# Nanobody mutants against a PqqD family protein

The target is a PqqD family protein from an Alphaproteobacteria bacterium.

Target sequence: MALLRRNPDMTVTTLEDGTFVVDPSTQAIFYLDTLAGGVWTALAEPMSAADLEALLLDAFPDRPRDTIIADLTALLRSMTERGLLLTSSD

Starting nanobody, numbered sequentially along the chain: QVQLQESGGGLVQAGGSLRLSCTVSGRTSSIYTVGWFRQAAGKGREFVAAMIWRNGSAYHTDSVKGRFTISKDSAKNTMYLQMNSLKPEDTAVYYCAHSDGGMIGTSAEEWANWGQGTQVTVSS

This is the structural model for those sequences.
Amino acid sequence: MALLRRNPDMTVTTLEDGTFVVDPSTQAIFYLDTLAGGVWTALAEPMSAADLEALLLDAFPDRPRDTIIADLTALLRSMTERGLLLTSSD
Amino acid sequence: QVQLQESGGGLVQAGGSLRLSCTVSGRTSSIYTVGWFRQAAGKGREFVAAMIWRNGSAYHTDSVKGRFTISKDSAKNTMYLQMNSLKPEDTAVYYCAHSDGGMIGTSAEEWANWGQGTQVTVSS
């Protein structure tokens, strides 16, 4: 099962209005909204996409489940494509 | 092939208000981000505000917080930048931008598609 993890090369800054992730190699800056911030926080340890989904469904009970699932799927792809997350093919 | 078209720029007195519009057309992914950058004469493009389209999550740069508000009309595929309490320092060409995905990049290099720009001039 593939695990997702934070890219350890990324620098994180938490400010009053949100969490920012910086790629020091390109100086790219990414603002993380509530869902993306939740994904980042949960990945303090590697997790599968399925475990992340279950965790976030529990964390956001007031949001429609289908919306969380669709947004999470797209978000994980985007975060991986831009190098914020890495995958392990264990 | 995403196309972006800005409108609503113009000349306005300091303290005044203006609303910019950006119509998004063409093929988009199901999750995308839209935003506004500006470029004053002789400067690079500076992040102003952006929004994740589906859920409306937005981020505004500090210098415009409380004065500018990004919003959308999903039925018209149009985003807006409401600019209040305008200052001469807000004078710039304003660009709308689009990128796939659910993250807001604050650097211009993170944005794939750009409009042609609309001039905003704030006189003192």

All structures and binding effects described here come from computation rather than measurement.

## Mutant 1: S99N

S99, in the nanobody's CDR3, forms a hydrogen bond with R82 on a target helix. Replacing it with asparagine is expected to help. N99 has no persistent contact with the target, although the nanobody's I31 now meets target D71. The benefit may be indirect, perhaps through the shape of the loop. S99N is carried forward.

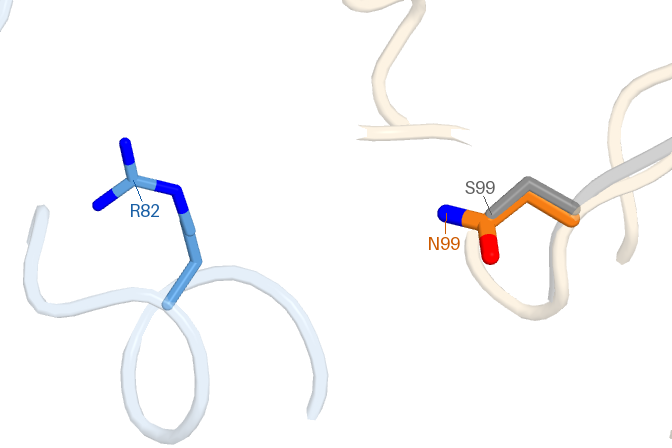
S99N near target R82, with the old side chain in gray, the new one in orange and target residues in blue. These views use one predicted model apiece and draw its polar contacts as dashes; a bond that most other predictions lack is treated as absent in the text.

## Mutant 2: E110D

In the best design so far, CDR3 residue E110 rests against target A28, F30 and R82 and forms a salt bridge with R82. With E110D, predicted affinity decreases sharply. D110 still meets F30, but the salt bridge gives way to a backbone hydrogen bond with R82. In this loop, the shorter side chain probably leaves the carboxylate poorly placed. E110 stays.

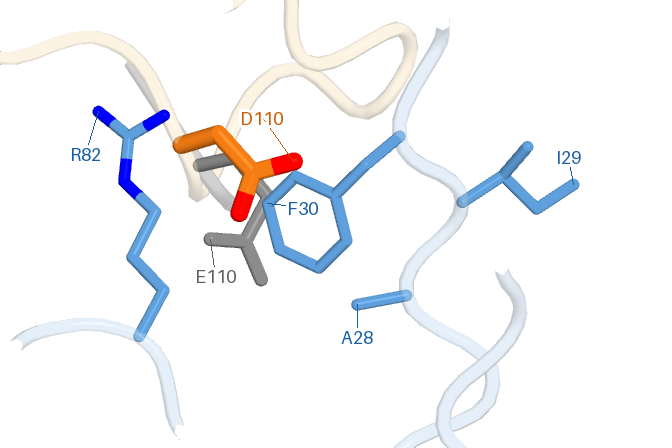
E110D with target A28, I29, F30 and R82.

## Mutant 3: S57A and E109R

CDR2 residue S57 lies against target D33 and hydrogen-bonds to it, while E109 in CDR3 has no regular target partner. The pair of replacements is predicted to be very damaging. No reliable binding arrangement emerges, so new contacts cannot be described. The lost hydroxyl, the reversed charge or both could be responsible, and neither replacement is kept.

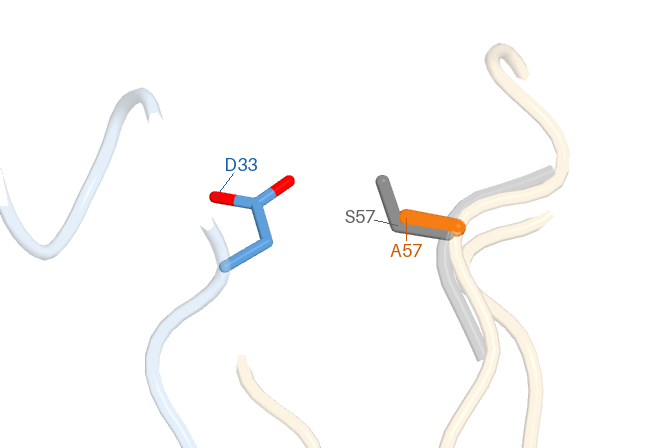
S57A beside target D33.

## Mutant 4: R54K, G101A, S107G and E110Y

R54 in CDR2 forms a salt bridge with target D71. In CDR3, G101 grazes target S78, S107 skims target Q27, A28 and I29, and E110 pairs with target R82.

The modelled interaction gets much weaker with these four replacements. K54 preserves its salt bridge and A101 still only brushes S78, while G107 loses touch with the target. Y110 covers A28, F30 and R82 and makes a backbone hydrogen bond to R82, but cannot form a salt bridge. That loss is a plausible cause, though it is not isolated here. All four are discarded.

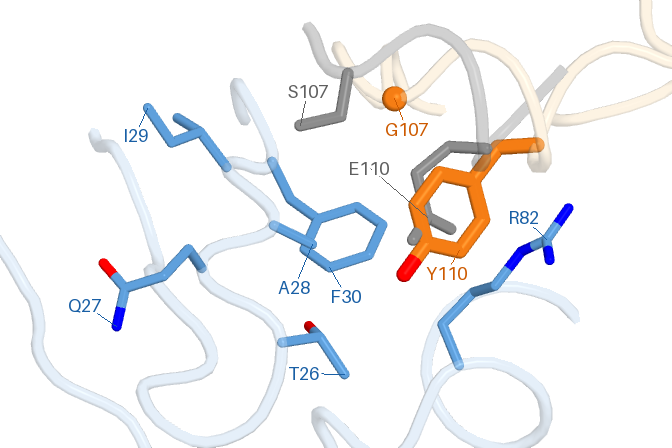
E110Y and S107G with target residues T26 through F30 and R82.

## Mutant 5: S57G, I104P, G105N and E110P

Besides altering S57, a partner of target D33, and E110, a partner of target R82, this mutant changes the middle of CDR3. There I104 lies on target Y31, with a hydrogen bond joining their backbones, and G105 lightly touches target I29 and F30.

The combination is expected to hurt badly, and the complex cannot be modelled with confidence. Proline lacks a backbone NH and restricts the chain's shape, so it may disrupt pairing with the target strand. The other replacements could also contribute, and the set is dropped.

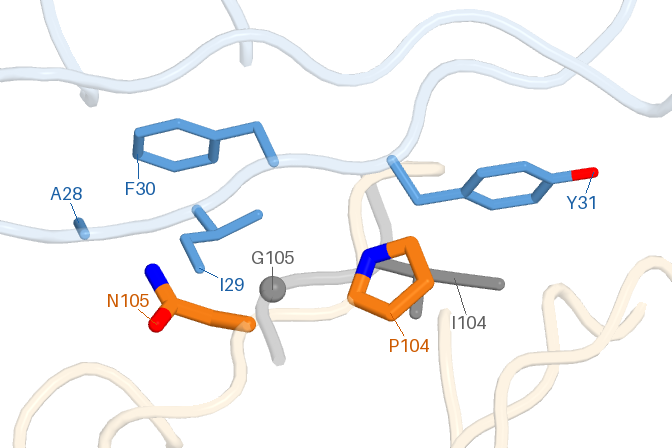
I104P and G105N along target A28, I29, F30 and Y31.

## Mutant 6: R54Y

Here the nanobody's R54, salt-bridged to target D71, alone becomes tyrosine. Predicted affinity decreases greatly. Y54 leans on D71 without a charge pair, and the nanobody's T106 loses a hydrogen bond to the backbone of target I29, although small gains appear elsewhere in CDR3. A rigid, bulky ring may fit poorly at this acidic site and shift the binder. R54 is retained.

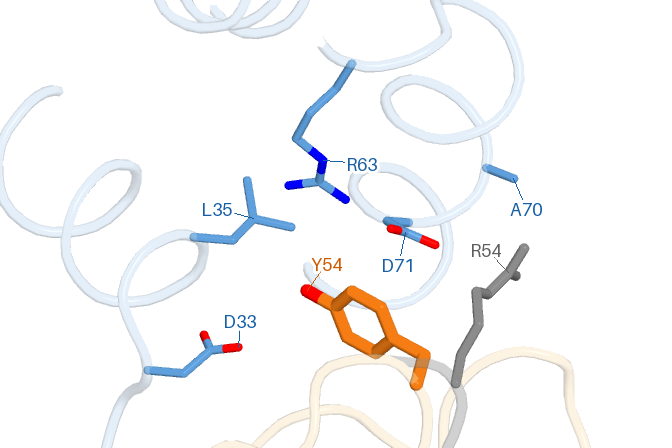
R54Y with target D33, L35, R63, A70 and D71.

## Mutant 7: G101L and M103F

In CDR3, G101 hardly reaches target S78, whereas M103 sits among target F30, S78, M79 and R82. Together the replacements are predicted to be advantageous. L101 remains at the margin of S78, but F103 keeps the methionine's partners and adds target L32 and L84. The ring probably fills this largely hydrophobic pocket between strand and helix more completely, though leucine's share is unknown. Both are carried forward.

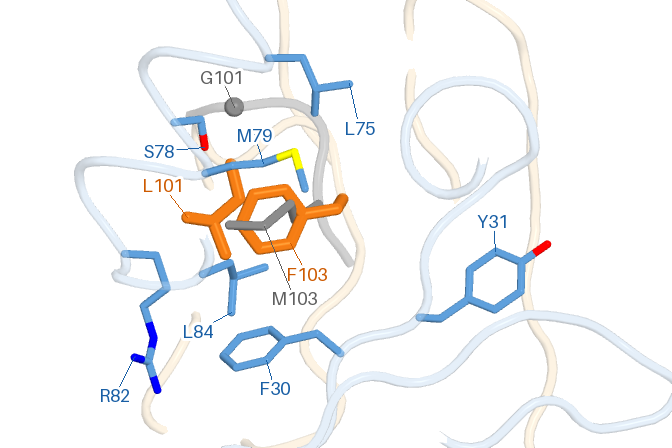
M103F and G101L with target F30, Y31, L75, S78, M79, R82 and L84.

## Mutant 8: I31L

I31, in the nanobody's CDR1, rests on A74 of the target helix. When it becomes leucine, the modelled interaction gets stronger. L31 contacts both A74 and its neighbour L75. Leucine branches farther from the backbone than isoleucine, which likely suits this nonpolar patch better. I31L joins the best design so far.

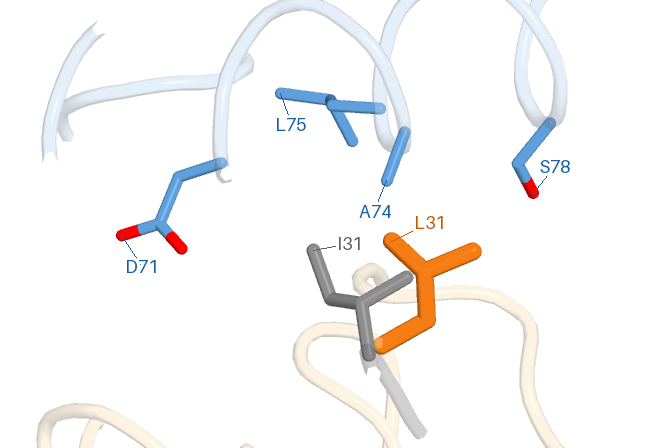
I31L with target D71, A74, L75 and S78.

## Mutant 9: G105S

CDR3 residue G105 makes only glancing contact with target I29 and F30. Serine here is predicted to be harmful. Yet S105 hydrogen-bonds to the I29 backbone and presses against F30, while the nanobody's S107 and E110 both gain contact with target A28. These added contacts do not explain the decline. G105 remains.

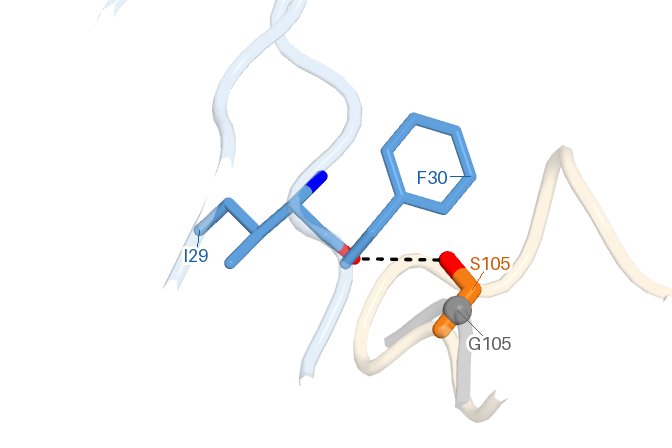
G105S beside target I29 and F30.

## Mutant 10: R54Y, S57A, F103M and E110D

In the best design so far, R54 forms salt bridges with target D33 and D71, and S57 lies against D33. F103 occupies the hydrophobic pocket, and E110 touches target F30 and pairs with target R82.

Replacing all four is expected to hurt severely. Y54 offers a hydrogen bond to D33 in place of the salt bridges, A57 only grazes target Y31 and D33, and M103 misses target L32 and R82. D110 does keep the R82 salt bridge. Poorer pocket filling and the tyrosine, already unfavorable alone, may both matter. The mutant is set aside.

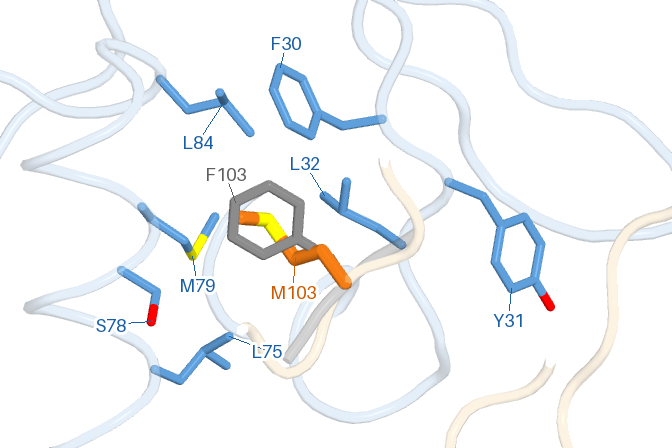
F103M with target F30, Y31, L32, L75, S78, M79 and L84.

## Mutant 11: L31A and D100S

The nanobody's L31 covers target A74 and L75, while D100 in CDR3 only brushes target S78. With both replaced, predicted affinity decreases. A31 scarcely reaches A74, and S100 is as peripheral as the aspartate was. The nanobody also loses the R54 salt bridge to target D33 and the L101 backbone hydrogen bond to S78. Alanine is probably too small for the helix patch, although D100S may contribute. Neither is adopted.

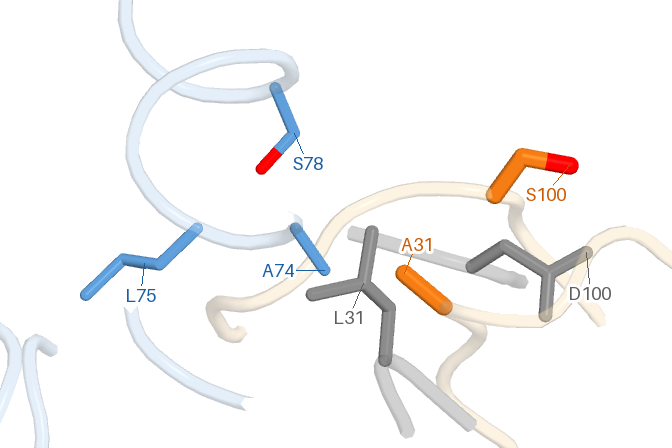
L31A and D100S with target A74, L75 and S78.

## Mutant 12: I104F and T106L

CDR3 residues I104 and T106 make backbone-to-backbone hydrogen bonds with target Y31 and I29, respectively, and I104 also lies against Y31. The modelled interaction gets weaker with the two larger side chains. Both backbone bonds survive, F104 still meets Y31, and L106 adds contacts with target F20 and I29. The contacts offer no clear reason for the loss. I104 and T106 stay.

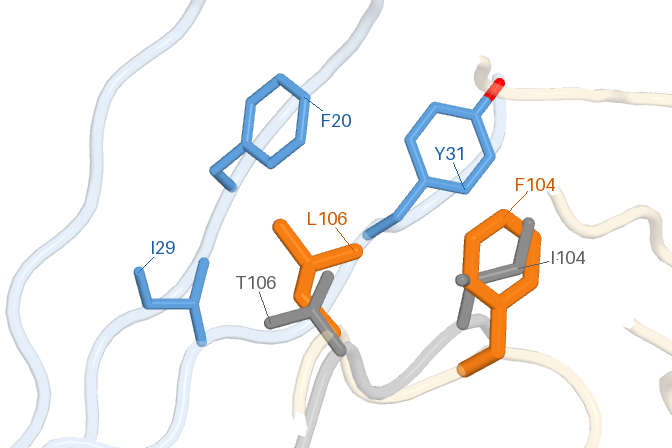
I104F and T106L with target F20, I29 and Y31.

## Mutant 13: Y32S and R54S

Y32 in the nanobody's CDR1 has no lasting target contact, whereas R54 pairs with target D33 and D71. The double replacement is predicted to be tolerated, with essentially no change. Neither serine engages the target consistently. Unless Y32S compensates, the R54 salt bridges appear dispensable, suggesting that tyrosine's earlier cost came more from its shape than from the missing charge. The best design so far is unchanged.

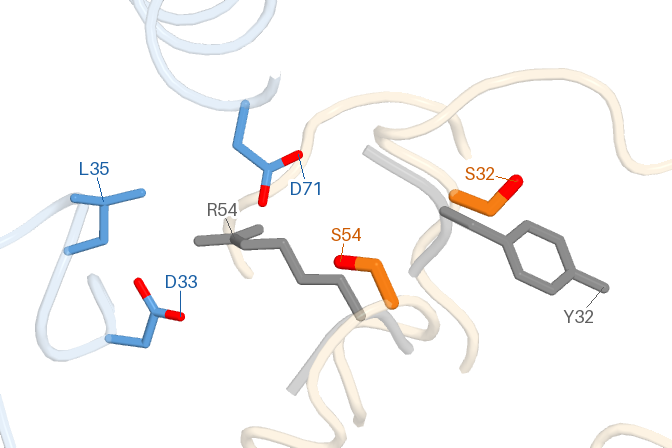
R54S and Y32S with target D33, L35 and D71.

## Mutant 14: E110W

The nanobody's E110 contacts target F30 and forms its salt bridge with target R82. Tryptophan in its place is predicted to be highly damaging. W110 lies against both residues but has no charge to pair with R82. New contacts elsewhere, including a hydrogen bond from the nanobody's S30 to target D71, do not compensate. Aromatic surface seems a poor substitute for a well-placed carboxylate, and E110 is kept.

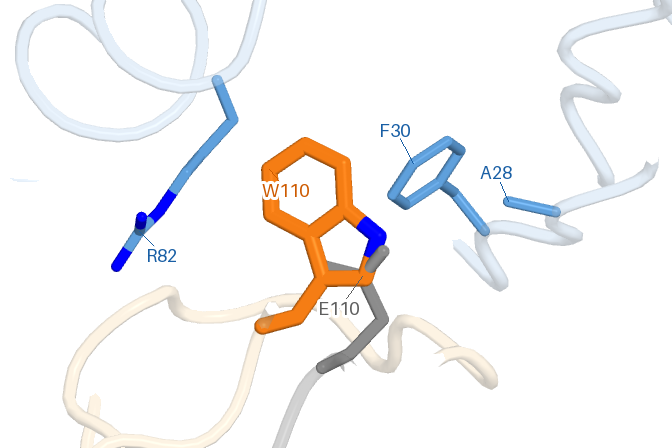
E110W with target A28, F30 and R82.

## Mutant 15: L31Y

The nanobody's L31, seated on target A74 and L75, becomes tyrosine. This replacement is expected to hurt. The ring touches the same residues, but nearby bonds rearrange: R54 loses its salt bridge to target D33, S57 gains a hydrogen bond to D33, and the backbone hydrogen bond to target S78 passes from L101 to G102. The larger side chain may nudge the loops out of position. Leucine stays.

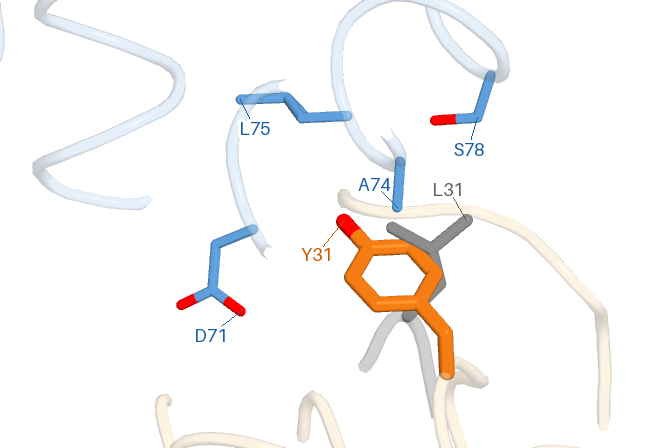
L31Y with target D71, A74, L75 and S78.

## Mutant 16: N55S, G105S, S107L and E110D

N55 in CDR2 hydrogen-bonds to target D33. In CDR3, G105 skims target I29 and F30, S107 skims target A28 and I29, and E110 touches target F30 while pairing with target R82.

With these four replacements, predicted affinity increases. S55 preserves the bond to D33, S105 rests on F30, and L107 settles on A28. D110 maintains the R82 salt bridge, and the unchanged T106 now lies against I29. G105S and E110D were each unfavorable alone in earlier designs, so their effects seem to depend on the surrounding sequence. Closer packing along the strand may explain the gain, but no single replacement can be credited. All four are carried forward.

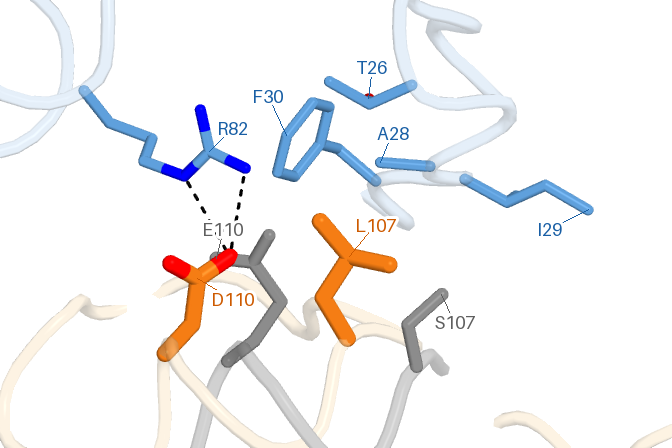
E110D and S107L with target T26, A28, I29, F30 and R82.

## Mutant 17: Y59F and S105G

Y59 in CDR2 lies against target F20 and Y31, and S105 in CDR3 against target F30. Changing both is predicted to be harmful. F59 keeps the same aromatic partners, but G105 only grazes target I29 and F30, and the nanobody's D110 fits less closely against target R82. Serine may support this version of the loop, though the missing tyrosine hydroxyl could matter too. Both replacements are rejected.

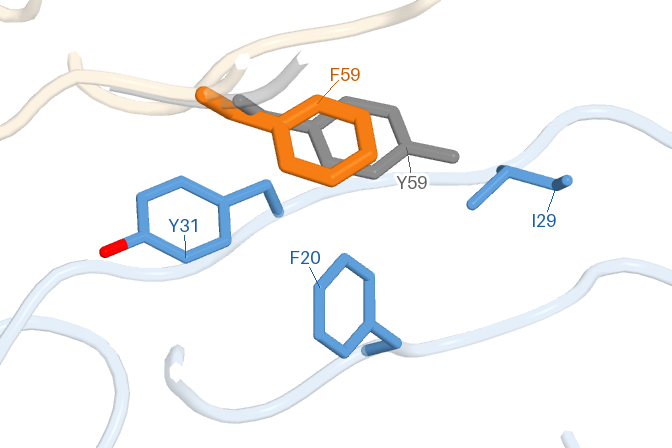
Y59F with target F20, I29 and Y31.

## Mutant 18: I104V

CDR3 residue I104 contacts target Y31 through both its side chain and a backbone hydrogen bond. Valine is predicted to be harmless, leaving the outcome about the same. V104 preserves both interactions, suggesting that a slightly smaller branched side chain suffices. With no clear gain, I104 is retained.

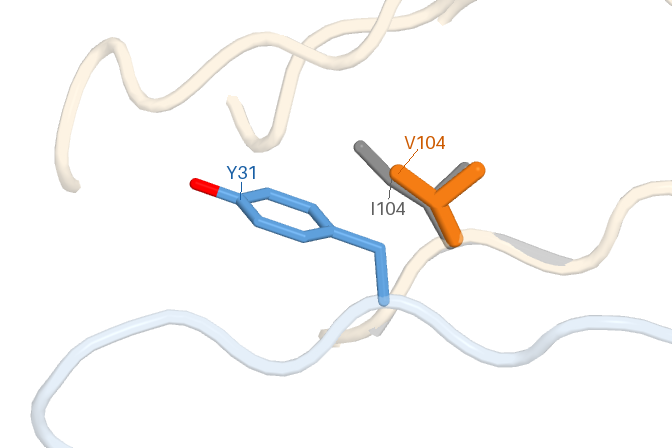
I104V beside target Y31.

## Final design and what the predictions favor

The best design overall is mutant 16, carrying I31L, N55S, S99N, G101L, M103F, G105S, S107L and E110D. Its predicted binding is much stronger than that of the starting nanobody, and its interface is modelled with confidence.

Final sequence: QVQLQESGGGLVQAGGSLRLSCTVSGRTSSLYTVGWFRQAAGKGREFVAAMIWRSGSAYHTDSVKGRFTISKDSAKNTMYLQMNSLKPEDTAVYYCAHNDLGFISTLAEDWANWGQGTQVTVSS

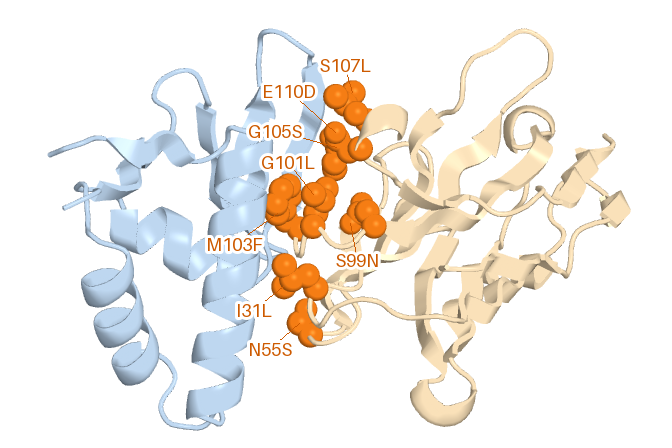
The whole final complex, with the target in pale blue, the nanobody in pale orange and side chains that differ from the start as orange spheres.

The predictions favor a CDR3 that pairs with the target strand, through backbone bonds from nanobody positions 104 and 106 to target Y31 and I29. Isoleucine or valine suits 104, alongside threonine at 106. Phenylalanine at 103, introduced with L101, fills the pocket of target F30, L32, S78, M79, R82 and L84. Position 110 favors an acidic side chain that reaches target R82, with aspartate succeeding only in the company of S55, S105 and L107.

Outside CDR3, the predictions favor leucine at nanobody position 31, against target A74 and L75. The best design also offers a small hydrogen-bonding residue at 55 to target D33, and Y59 to target F20 and Y31. Arginine at 54 complements target D71 but appears optional.

The predictions argue against tyrosine at nanobody positions 31 or 54 and tryptophan at 110. Less certainly, because they were tried only in combinations, they also disfavor alanine at 31, prolines at 104 and 110, and enlarging 104 and 106 together.